The target is a DUF3088 domain-containing protein from the Bacteroidota/Chlorobiota group, possibly a single domain of it. The binder is an antibody Fv, with each chain numbered sequentially. All structures and binding effects described here are computed, and none has been measured.

Target: MKKLFLLKADFQDASRADGKRYFCPDCVMIEGLLSYYPRLLNELEVKYVNFARPRPALVDLLGEENQSCPVLVLENGTFINDTNEIIRHLTENHKIGYSH

Starting design: VH: QVQLQESGAELMKPGASVKLSCKTSGYDFTDFNIEWLKQRPGHGLEWVGEIDPYNGKTKYNEKFKGRATFTADTSSNMAYMQLSSLTTEDSAIYYCARRRKLSYLGINYWGQGTSVTVSS VL: DIVMTQSPSSLSVSAGEKVTLSCKSSQSLFDSKYKKNSLAWYQQKPGQAPKLLIYGASTRFSGVPDRFTGSGSGTDFTLTISSVQAEDLAVYYCQNNYNTPLTFGAGTKLELK

Predicted complex (target, then binder):
Amino acid sequence: MKKLFLLKADFQDASRADGKRYFCPDCVMIEGLLSYYPRLLNELEVKYVNFARPRPALVDLLGEENQSCPVLVLENGTFINDTNEIIRHLTENHKIGYSH
Amino acid sequence: QVQLQESGAELMKPGASVKLSCKTSGYDFTDFNIEWLKQRPGHGLEWVGEIDPYNGKTKYNEKFKGRATFTADTSSNMAYMQLSSLTTEDSAIYYCARRRKLSYLGINYWGQGTSVTVSS
Amino acid sequence: DIVMTQSPSSLSVSAGEKVTLSCKSSQSLFDSKYKKNSLAWYQQKPGQAPKLLIYGASTRFSGVPDRFTGSGSGTDFTLTISSVQAEDLAVYYCQNNYNTPLTFGAGTKLELK
């Protein structure tokens, strides 16, 4: 089963030292697709990871150099980490609508 | 914590078959390939083959010529290697190891090894 | 099959010295799809299973000390230990991770004087 990794919402970014909480805009876009097309939850294993690095689940699957989110990990171990390419893959292989 | 725990030492006679087990824990069993490797004293490391537990697909080193058989049981997170028609040349330490599916990432966790001794 | 050739076969050094281990493959290990060299280095201490040190020719595996550096590309690779420590006493293997059969070099045994 394909794995979709998203950042948990409401994270702090220690590099900014501002005390603010953030969300990942690209992850929110993908999360919105899960809400619009809940059938995807039967076809994808969705995982949420903390903002801080290292991100152990991603390091283990993809190596230390590939920790960005969102990322879609395919069954053969290859991955897609560009948000538009993830959406395109879901449209073409999981029968959701196209981005307008 | 990723663990691969191998079965205990085996003392075998020539011509017999042995079945080695590899119990995995701490990760999603079908996300990685299982490699089997042989190490004889003074001969380094030799790849026996691999199994992908997701689909059961196997690859074997031709040197083992159908004598090695790999299976995986996803309900128990167990991988197995059966080696038949044993000779004294099969006396070695056998490892199960976990290989990441991307070709450049390598084998990142190893079992402790199982000693197989074949003597008449 | 891709043949992996390591040199030297053994090496005796004093603690704190820099060492360089050589590994050559009979075919290029460069994967153009990923733009990575599919070459791994393993350390095997006496009585232990091998452990991954370096993958992708130059990327340290998690927890591996900075003194271990992998370099090279195509068919020529090196492992450098910048300041050898007592715990580095081991056999070091390079490995073709590009194509099956997966193949290993014969190893380089590192000994301390």

The site spans helical Asp60 to Leu62, the loop from Gly63 to Asn66, and a loop and strand from Glu75 to Phe79, with Lys3 and Glu45 on other strands. Binder residues are marked VH or VL throughout, and unmarked residues belong to the target. Each variant is compared with the parent sequence, the best design so far.

## Variant 1

With VH Arg98 to Phe and VL Tyr55 to Arg, affinity in silico falls sharply. In the parent, VH Arg98 in CDR-H3 forms a salt bridge with Asp60, and framework VL Tyr55 packs against and hydrogen-bonds to Glu64. The variant has no reliable placement, perhaps partly because phenylalanine cannot pair with a carboxylate.

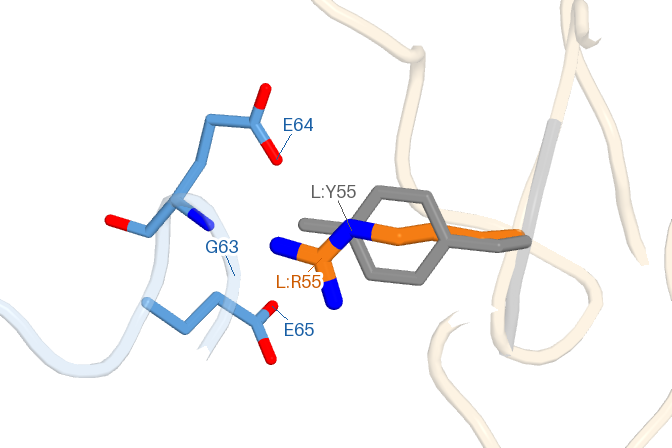
VL Tyr55 to Arg overlaid on the parent pose near Gly63, Glu64 and Glu65, with the old side chain gray, the new orange and target residues blue. Dashes in these pictures mark polar contacts in a single prediction; the text counts only contacts that most of the models share.

## Variant 2

When VH Leu102 to Tyr joins VH Tyr104 to Phe, predicted binding drops steeply. These CDR-H3 positions originally pack against Leu62, Gly77, Thr78 and Phe79 and hydrogen-bond to Asn66, respectively. No dependable pose emerges. Tyrosine may fit the leucine's patch poorly, while phenylalanine lacks a hydrogen-bonding hydroxyl.

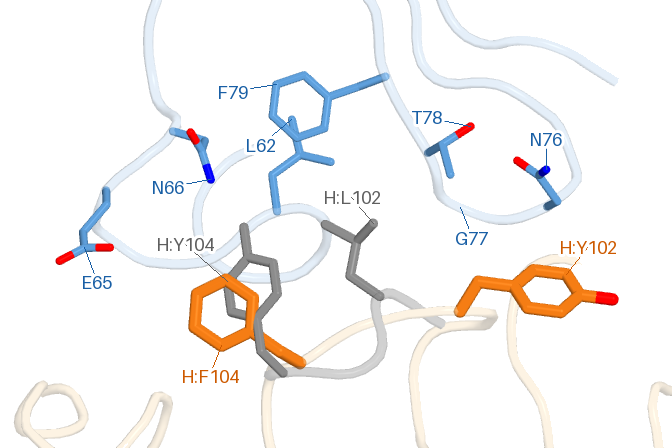
VH Leu102 to Tyr and VH Tyr104 to Phe, overlaid near Leu62, Asn66 and Phe79.

## Variant 3

VH Arg100 to Lys with VL Ser62 to Tyr gives a much weaker predicted binder. VH Arg100 only grazes the target, but VL Ser62 in CDR-L2 hydrogen-bonds to Glu64. The Fv now docks differently: the lysine hydrogen-bonds to Ser68 and the Asn81 backbone, while the tyrosine finds no lasting partner.

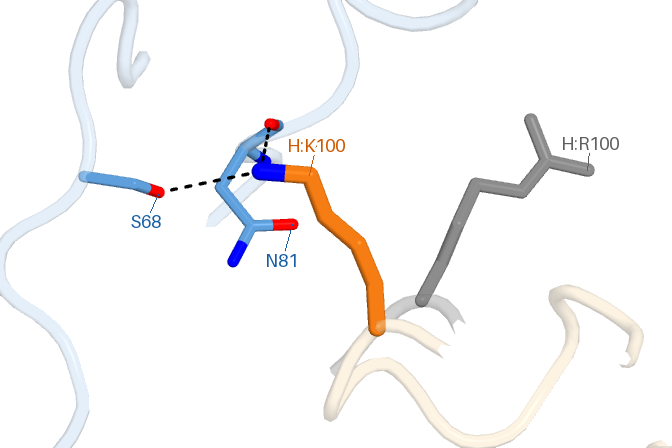
VH Arg100 to Lys near Ser68 and Asn81, with the parent overlaid on the new pose.

## Variant 4

VH Leu102 to Asp with VL Lys36 to Tyr is expected to weaken binding greatly. The pair puts a charge where leucine packed and removes the CDR-L1 lysine that formed a salt bridge with Glu65. Either could explain why the pose becomes uncertain.

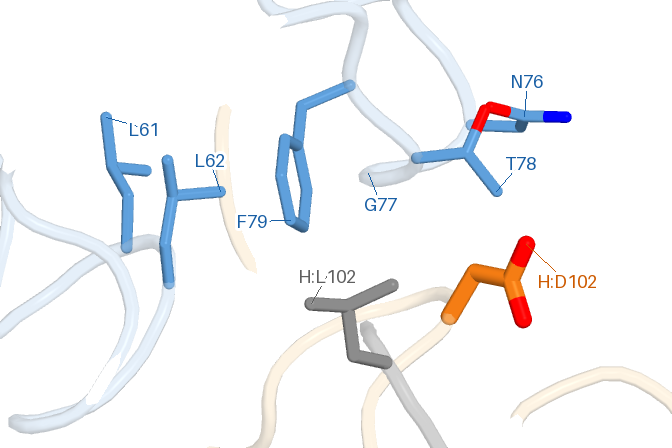
VH Leu102 to Asp, overlaid near Leu62, Gly77 and Phe79.

## Variant 5

The modeled complex suggests that VH Asp28 to Thr with VH Leu102 to Phe loosens binding considerably. VH Asp28 in CDR-H1 pairs with Lys3 and Lys47, which neutral threonine cannot do ionically. Phenylalanine preserves hydrophobicity, yet no convincing pose results, so shape may matter too.

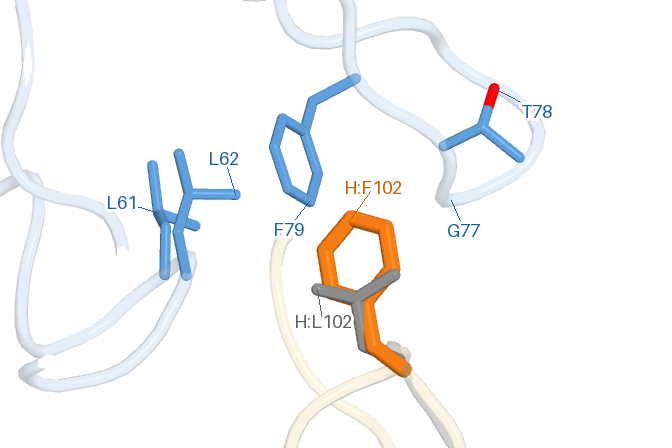
VH Leu102 to Phe beside Leu62, Gly77 and Phe79.

## Variant 6

With VH Asp28 to Phe and VH Phe32 to Tyr, computed affinity declines markedly and the placement is unreliable. Removing the aspartate would relieve possible repulsion from Glu45, but sacrifices its salt bridges. VH Phe32, also in CDR-H1, packs on Asp60 and Leu61, where an added hydroxyl may fit badly.

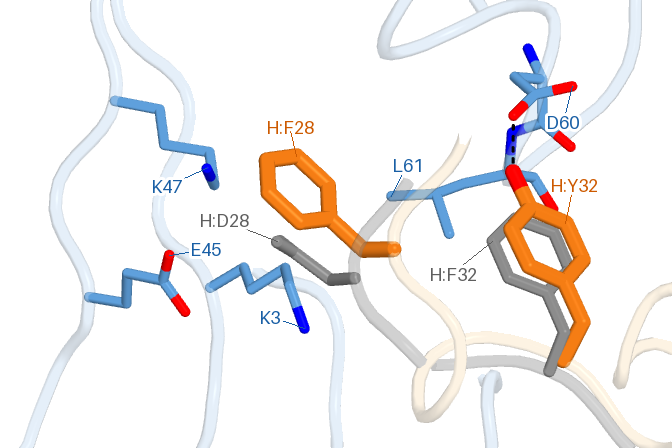
VH Asp28 to Phe and VH Phe32 to Tyr near Lys3, Lys47, Asp60 and Leu61.

## Variant 7

Under VH Leu102 to Gly and VH Tyr104 to His, predicted binding goes far down. Glycine retains none of the leucine's packing, and histidine merely brushes Leu62 instead of bonding to Asn66. VH Lys101 also loses its hydrogen bond to the Glu75 backbone, suggesting that these neighbors support one another.

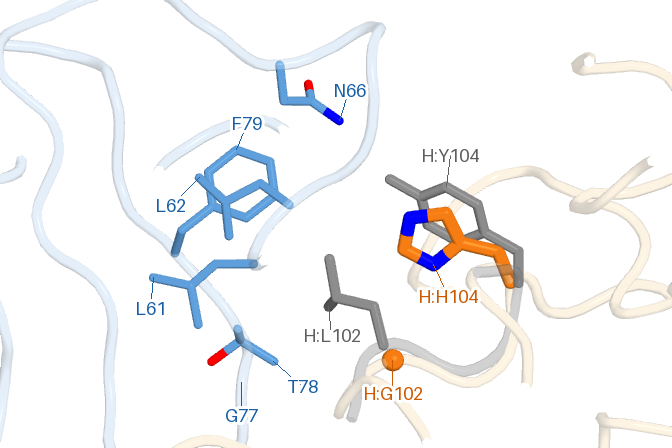
VH Leu102 to Gly and VH Tyr104 to His near Leu62, Asn66 and Phe79.

## Variant 8

VH Phe32 to Arg with VL Ser62 to Asp makes a far poorer predicted binder, without a trustworthy pose. Arginine might complement Asp60 but gives up the ring against Leu61. Aspartate may repel Glu64, to which the serine hydrogen-bonded.

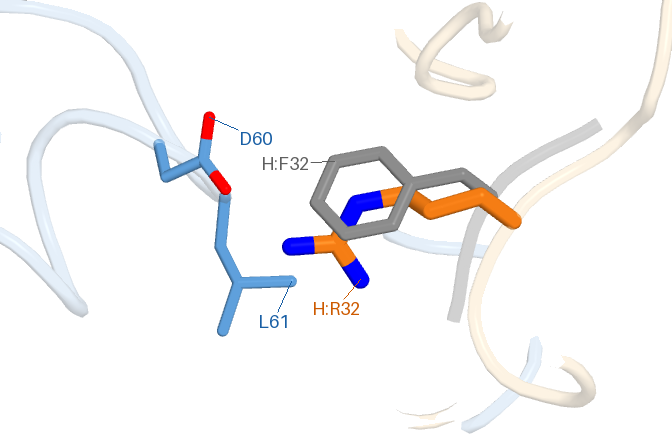
VH Phe32 to Arg, overlaid near Asp60 and Leu61.

## Variant 9

VH Arg98 to Lys with VL Phe61 to Tyr is expected to weaken binding. Lysine keeps the Asp60 salt bridge, and either CDR-L2 ring only skims Glu64. The contacts do not explain the decline.

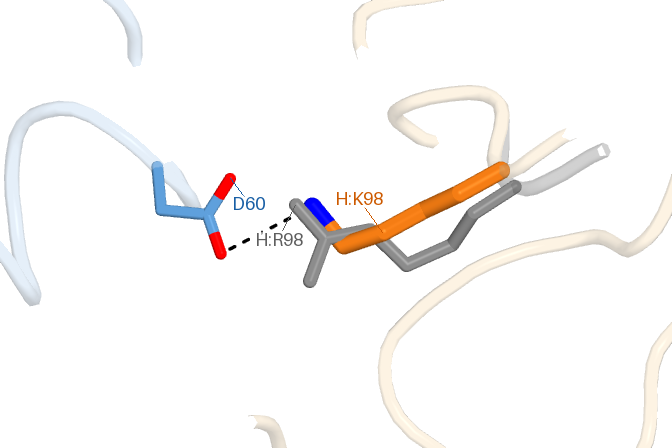
VH Arg98 to Lys beside Asp60.

## Variant 10

Modeling suggests that VH Phe32 to Glu with VL Arg60 to Lys loosens binding greatly, leaving the pose unresolved. VL Arg60 has only marginal contact with Glu64. The likelier cause is replacing a packed ring with a negative charge beside Asp60, although the pairing prevents proof.

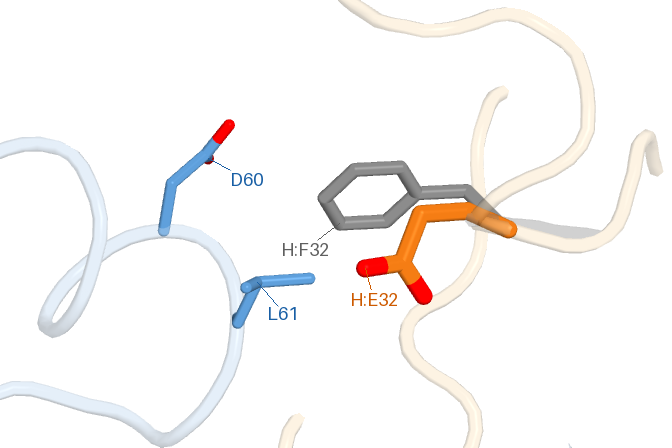
VH Phe32 to Glu, overlaid near Asp60 and Leu61.

## Variant 11

With VH Asp31 to Tyr and VL Ser62 to His, affinity in silico declines. Tyrosine in CDR-H1 preserves packing on Lys3 and Leu61, but trades the Lys3 salt bridge for a hydrogen bond to the Met1 backbone. Histidine bonds to Glu64 only through its own backbone, and VH Asn108 loses its hydrogen bond to Asp60. The gain apparently cannot offset these losses.

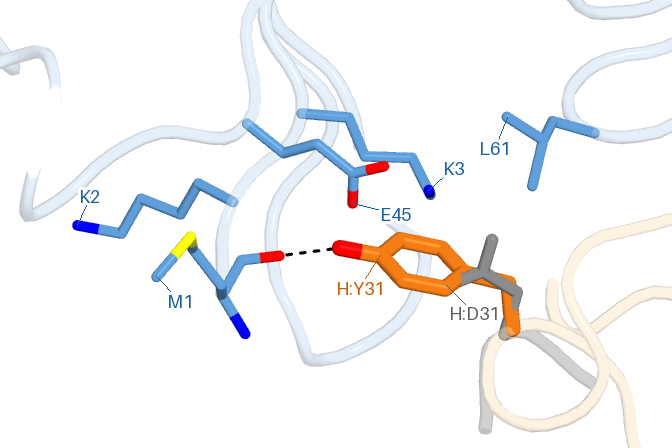
VH Asp31 to Tyr near Met1, Lys3 and Leu61.

## Variant 12

When VH Phe32 to Gly accompanies VH Arg100 to Leu, predicted binding falls steeply and no clear pose remains. The arginine contributes little direct contact, so losing the ring against Asp60 and Leu61 is the more plausible cause.

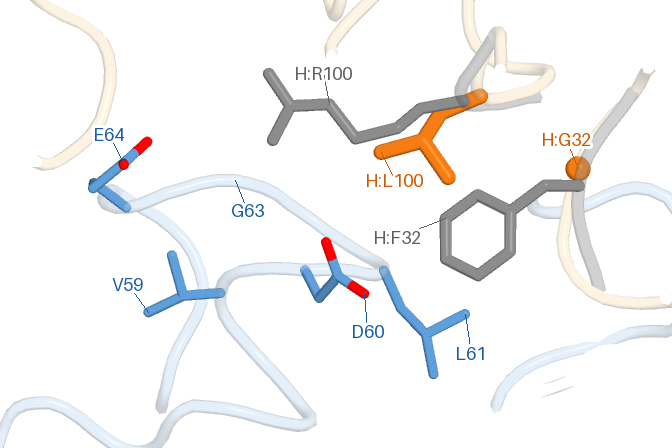
VH Phe32 to Gly and VH Arg100 to Leu, overlaid near Asp60, Leu61 and Glu64.

## Variant 13

VH Phe32 to Tyr with VL Ser62 to Asn yields a much worse predicted binder, with uncertain placement. Both substitutions are conservative, but each enlarges a side chain already touching the target. Space beside Leu61 or Glu64 may be tight.

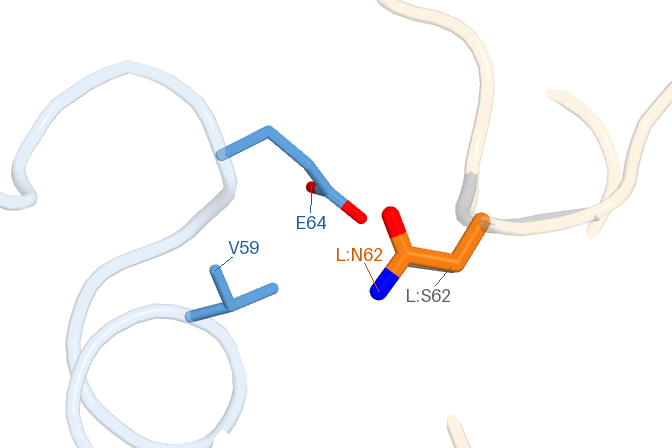
VL Ser62 to Asn, overlaid near Val59 and Glu64.

## Variant 14

VH Lys101 to Gln with VH Leu105 to Ile is expected to weaken binding severely. The lysine bonds to the Glu75 backbone and packs on Asn76 and Gly77, while the leucine rests on Leu62. The variant has no credible pose. Glutamine's shorter, neutral side chain or isoleucine's branching near the backbone could disturb CDR-H3.

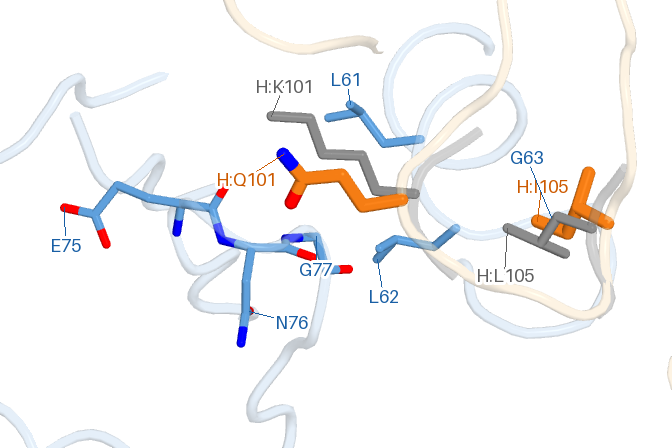
VH Lys101 to Gln and VH Leu105 to Ile, overlaid near Leu62, Glu75 and Asn76.

## Variant 15

The modeled complex suggests that VH Ser103 to Gly with VL Tyr34 to Asn tightens binding. The serine has no persistent contact, the CDR-L1 tyrosine just grazes Thr78, and neither replacement holds on to the target. Glycine may ease the CDR-H3 conformation, but the contacts offer no explanation. Both substitutions enter the parent sequence.

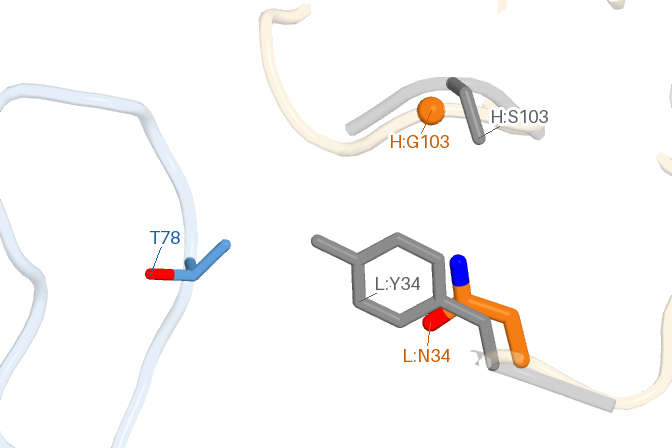
VH Ser103 to Gly and VL Tyr34 to Asn, with Thr78.

## Variant 16

With VH Asp31 to Pro and VH Leu105 to Met, computed affinity decreases. The pose shifts, and the new residues only brush the target, giving up the Lys3 salt bridge and packing on Leu61, Leu62 and Gly63. New hydrogen bonds to the Glu75 and Leu62 backbones appear elsewhere, but evidently do not compensate. VH Leu102 also leaves Phe79, VH Asn108 leaves Asp60, and VL Lys36 leaves Glu65.

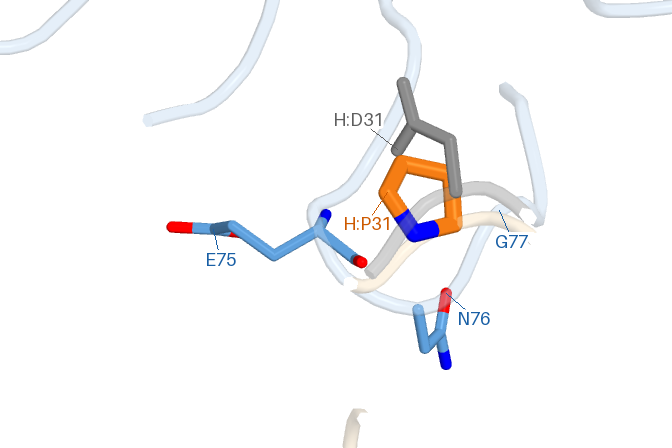
VH Asp31 to Pro near Glu75, Asn76 and Gly77, with the parent overlaid on the new pose.

## Variant 17

Under VH Arg100 to Gly and VL Asn34 to Asp, predicted binding goes up. The arginine's glancing contacts vanish, and neither new residue engages the target steadily. However, VH Tyr104 now packs on Leu62 and bonds to its backbone, and VH Leu102 gains packing on Gly77. VH Leu105 loses its packing, as does VH Asp31 against Lys3. CDR-H3 may be settling better, though neither substitution can be credited alone. Both are carried forward.

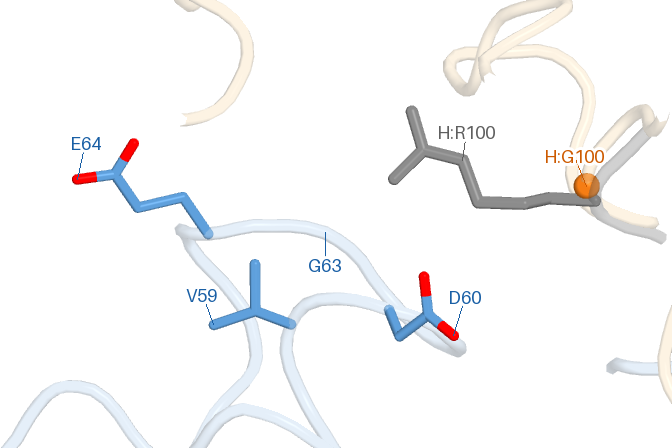
VH Arg100 to Gly near Val59, Asp60, Gly63 and Glu64.

## Variant 18

VH Asn33 to Asp with VL Lys36 to Tyr gives a far weaker predicted binder that cannot be placed reliably. The asparagine has no stable contact, whereas the lysine pairs with Glu65. Losing that salt bridge is a plausible cause, as in variant 4.

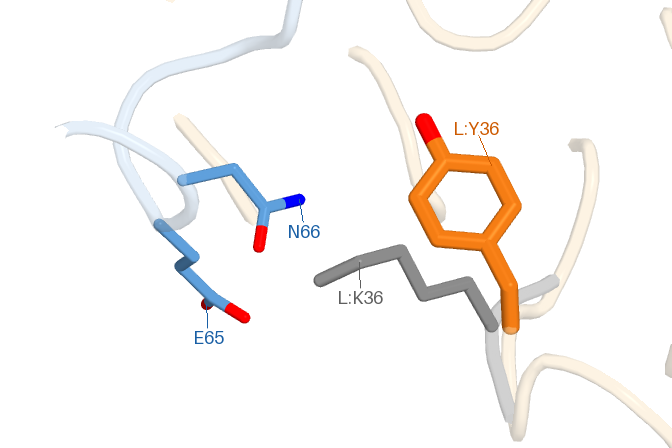
VL Lys36 to Tyr, overlaid near Glu65 and Asn66.

## What the target favors

The best design is variant 17, carrying VH Arg100 to Gly, VH Ser103 to Gly and VL Tyr34 to Asp. It has a confidently modeled interface and is predicted to bind far better than the starting design.

Final design: VH: QVQLQESGAELMKPGASVKLSCKTSGYDFTDFNIEWLKQRPGHGLEWVGEIDPYNGKTKYNEKFKGRATFTADTSSNMAYMQLSSLTTEDSAIYYCARRGKLGYLGINYWGQGTSVTVSS VL: DIVMTQSPSSLSVSAGEKVTLSCKSSQSLFDSKDKKNSLAWYQQKPGQAPKLLIYGASTRFSGVPDRFTGSGSGTDFTLTISSVQAEDLAVYYCQNNYNTPLTFGAGTKLELK

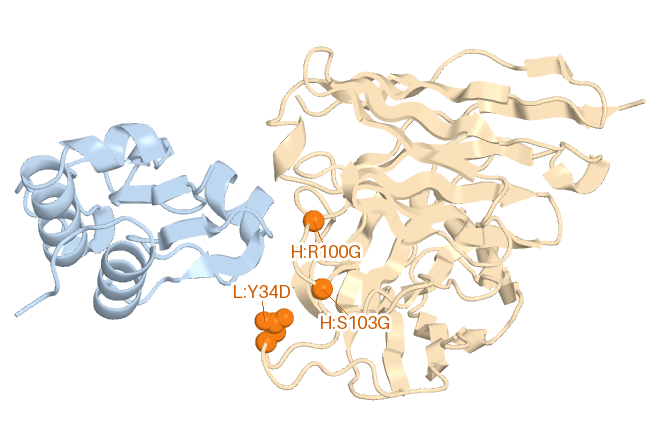
The final complex, with the target pale blue, the binder pale orange and side chains that differ from the start as orange spheres.

Because substitutions came in pairs, individual preferences remain inferences. The predictions favor retaining hydrophobic VH Phe32 against Asp60 and Leu61, and VH Leu102 against Leu62 and Gly77 to Phe79. They also favor complementary charges: acidic VH Asp28 and VH Asp31 for Lys3, basic VH Arg98 for Asp60, and basic VL Lys36 for Glu65. VH Lys101, VH Tyr104 and VL Tyr55 supply hydrogen bonds to the target backbone, and small, polar VL Ser62 is worth keeping.

The predicted gains come from positions with little direct contact, combining glycines in CDR-H3 with a smaller polar residue at VL position 34. The predictions argue against removing salt bridges, placing acids beside Asp60 or Glu64, or changing the size or charge of the hydrophobic anchors.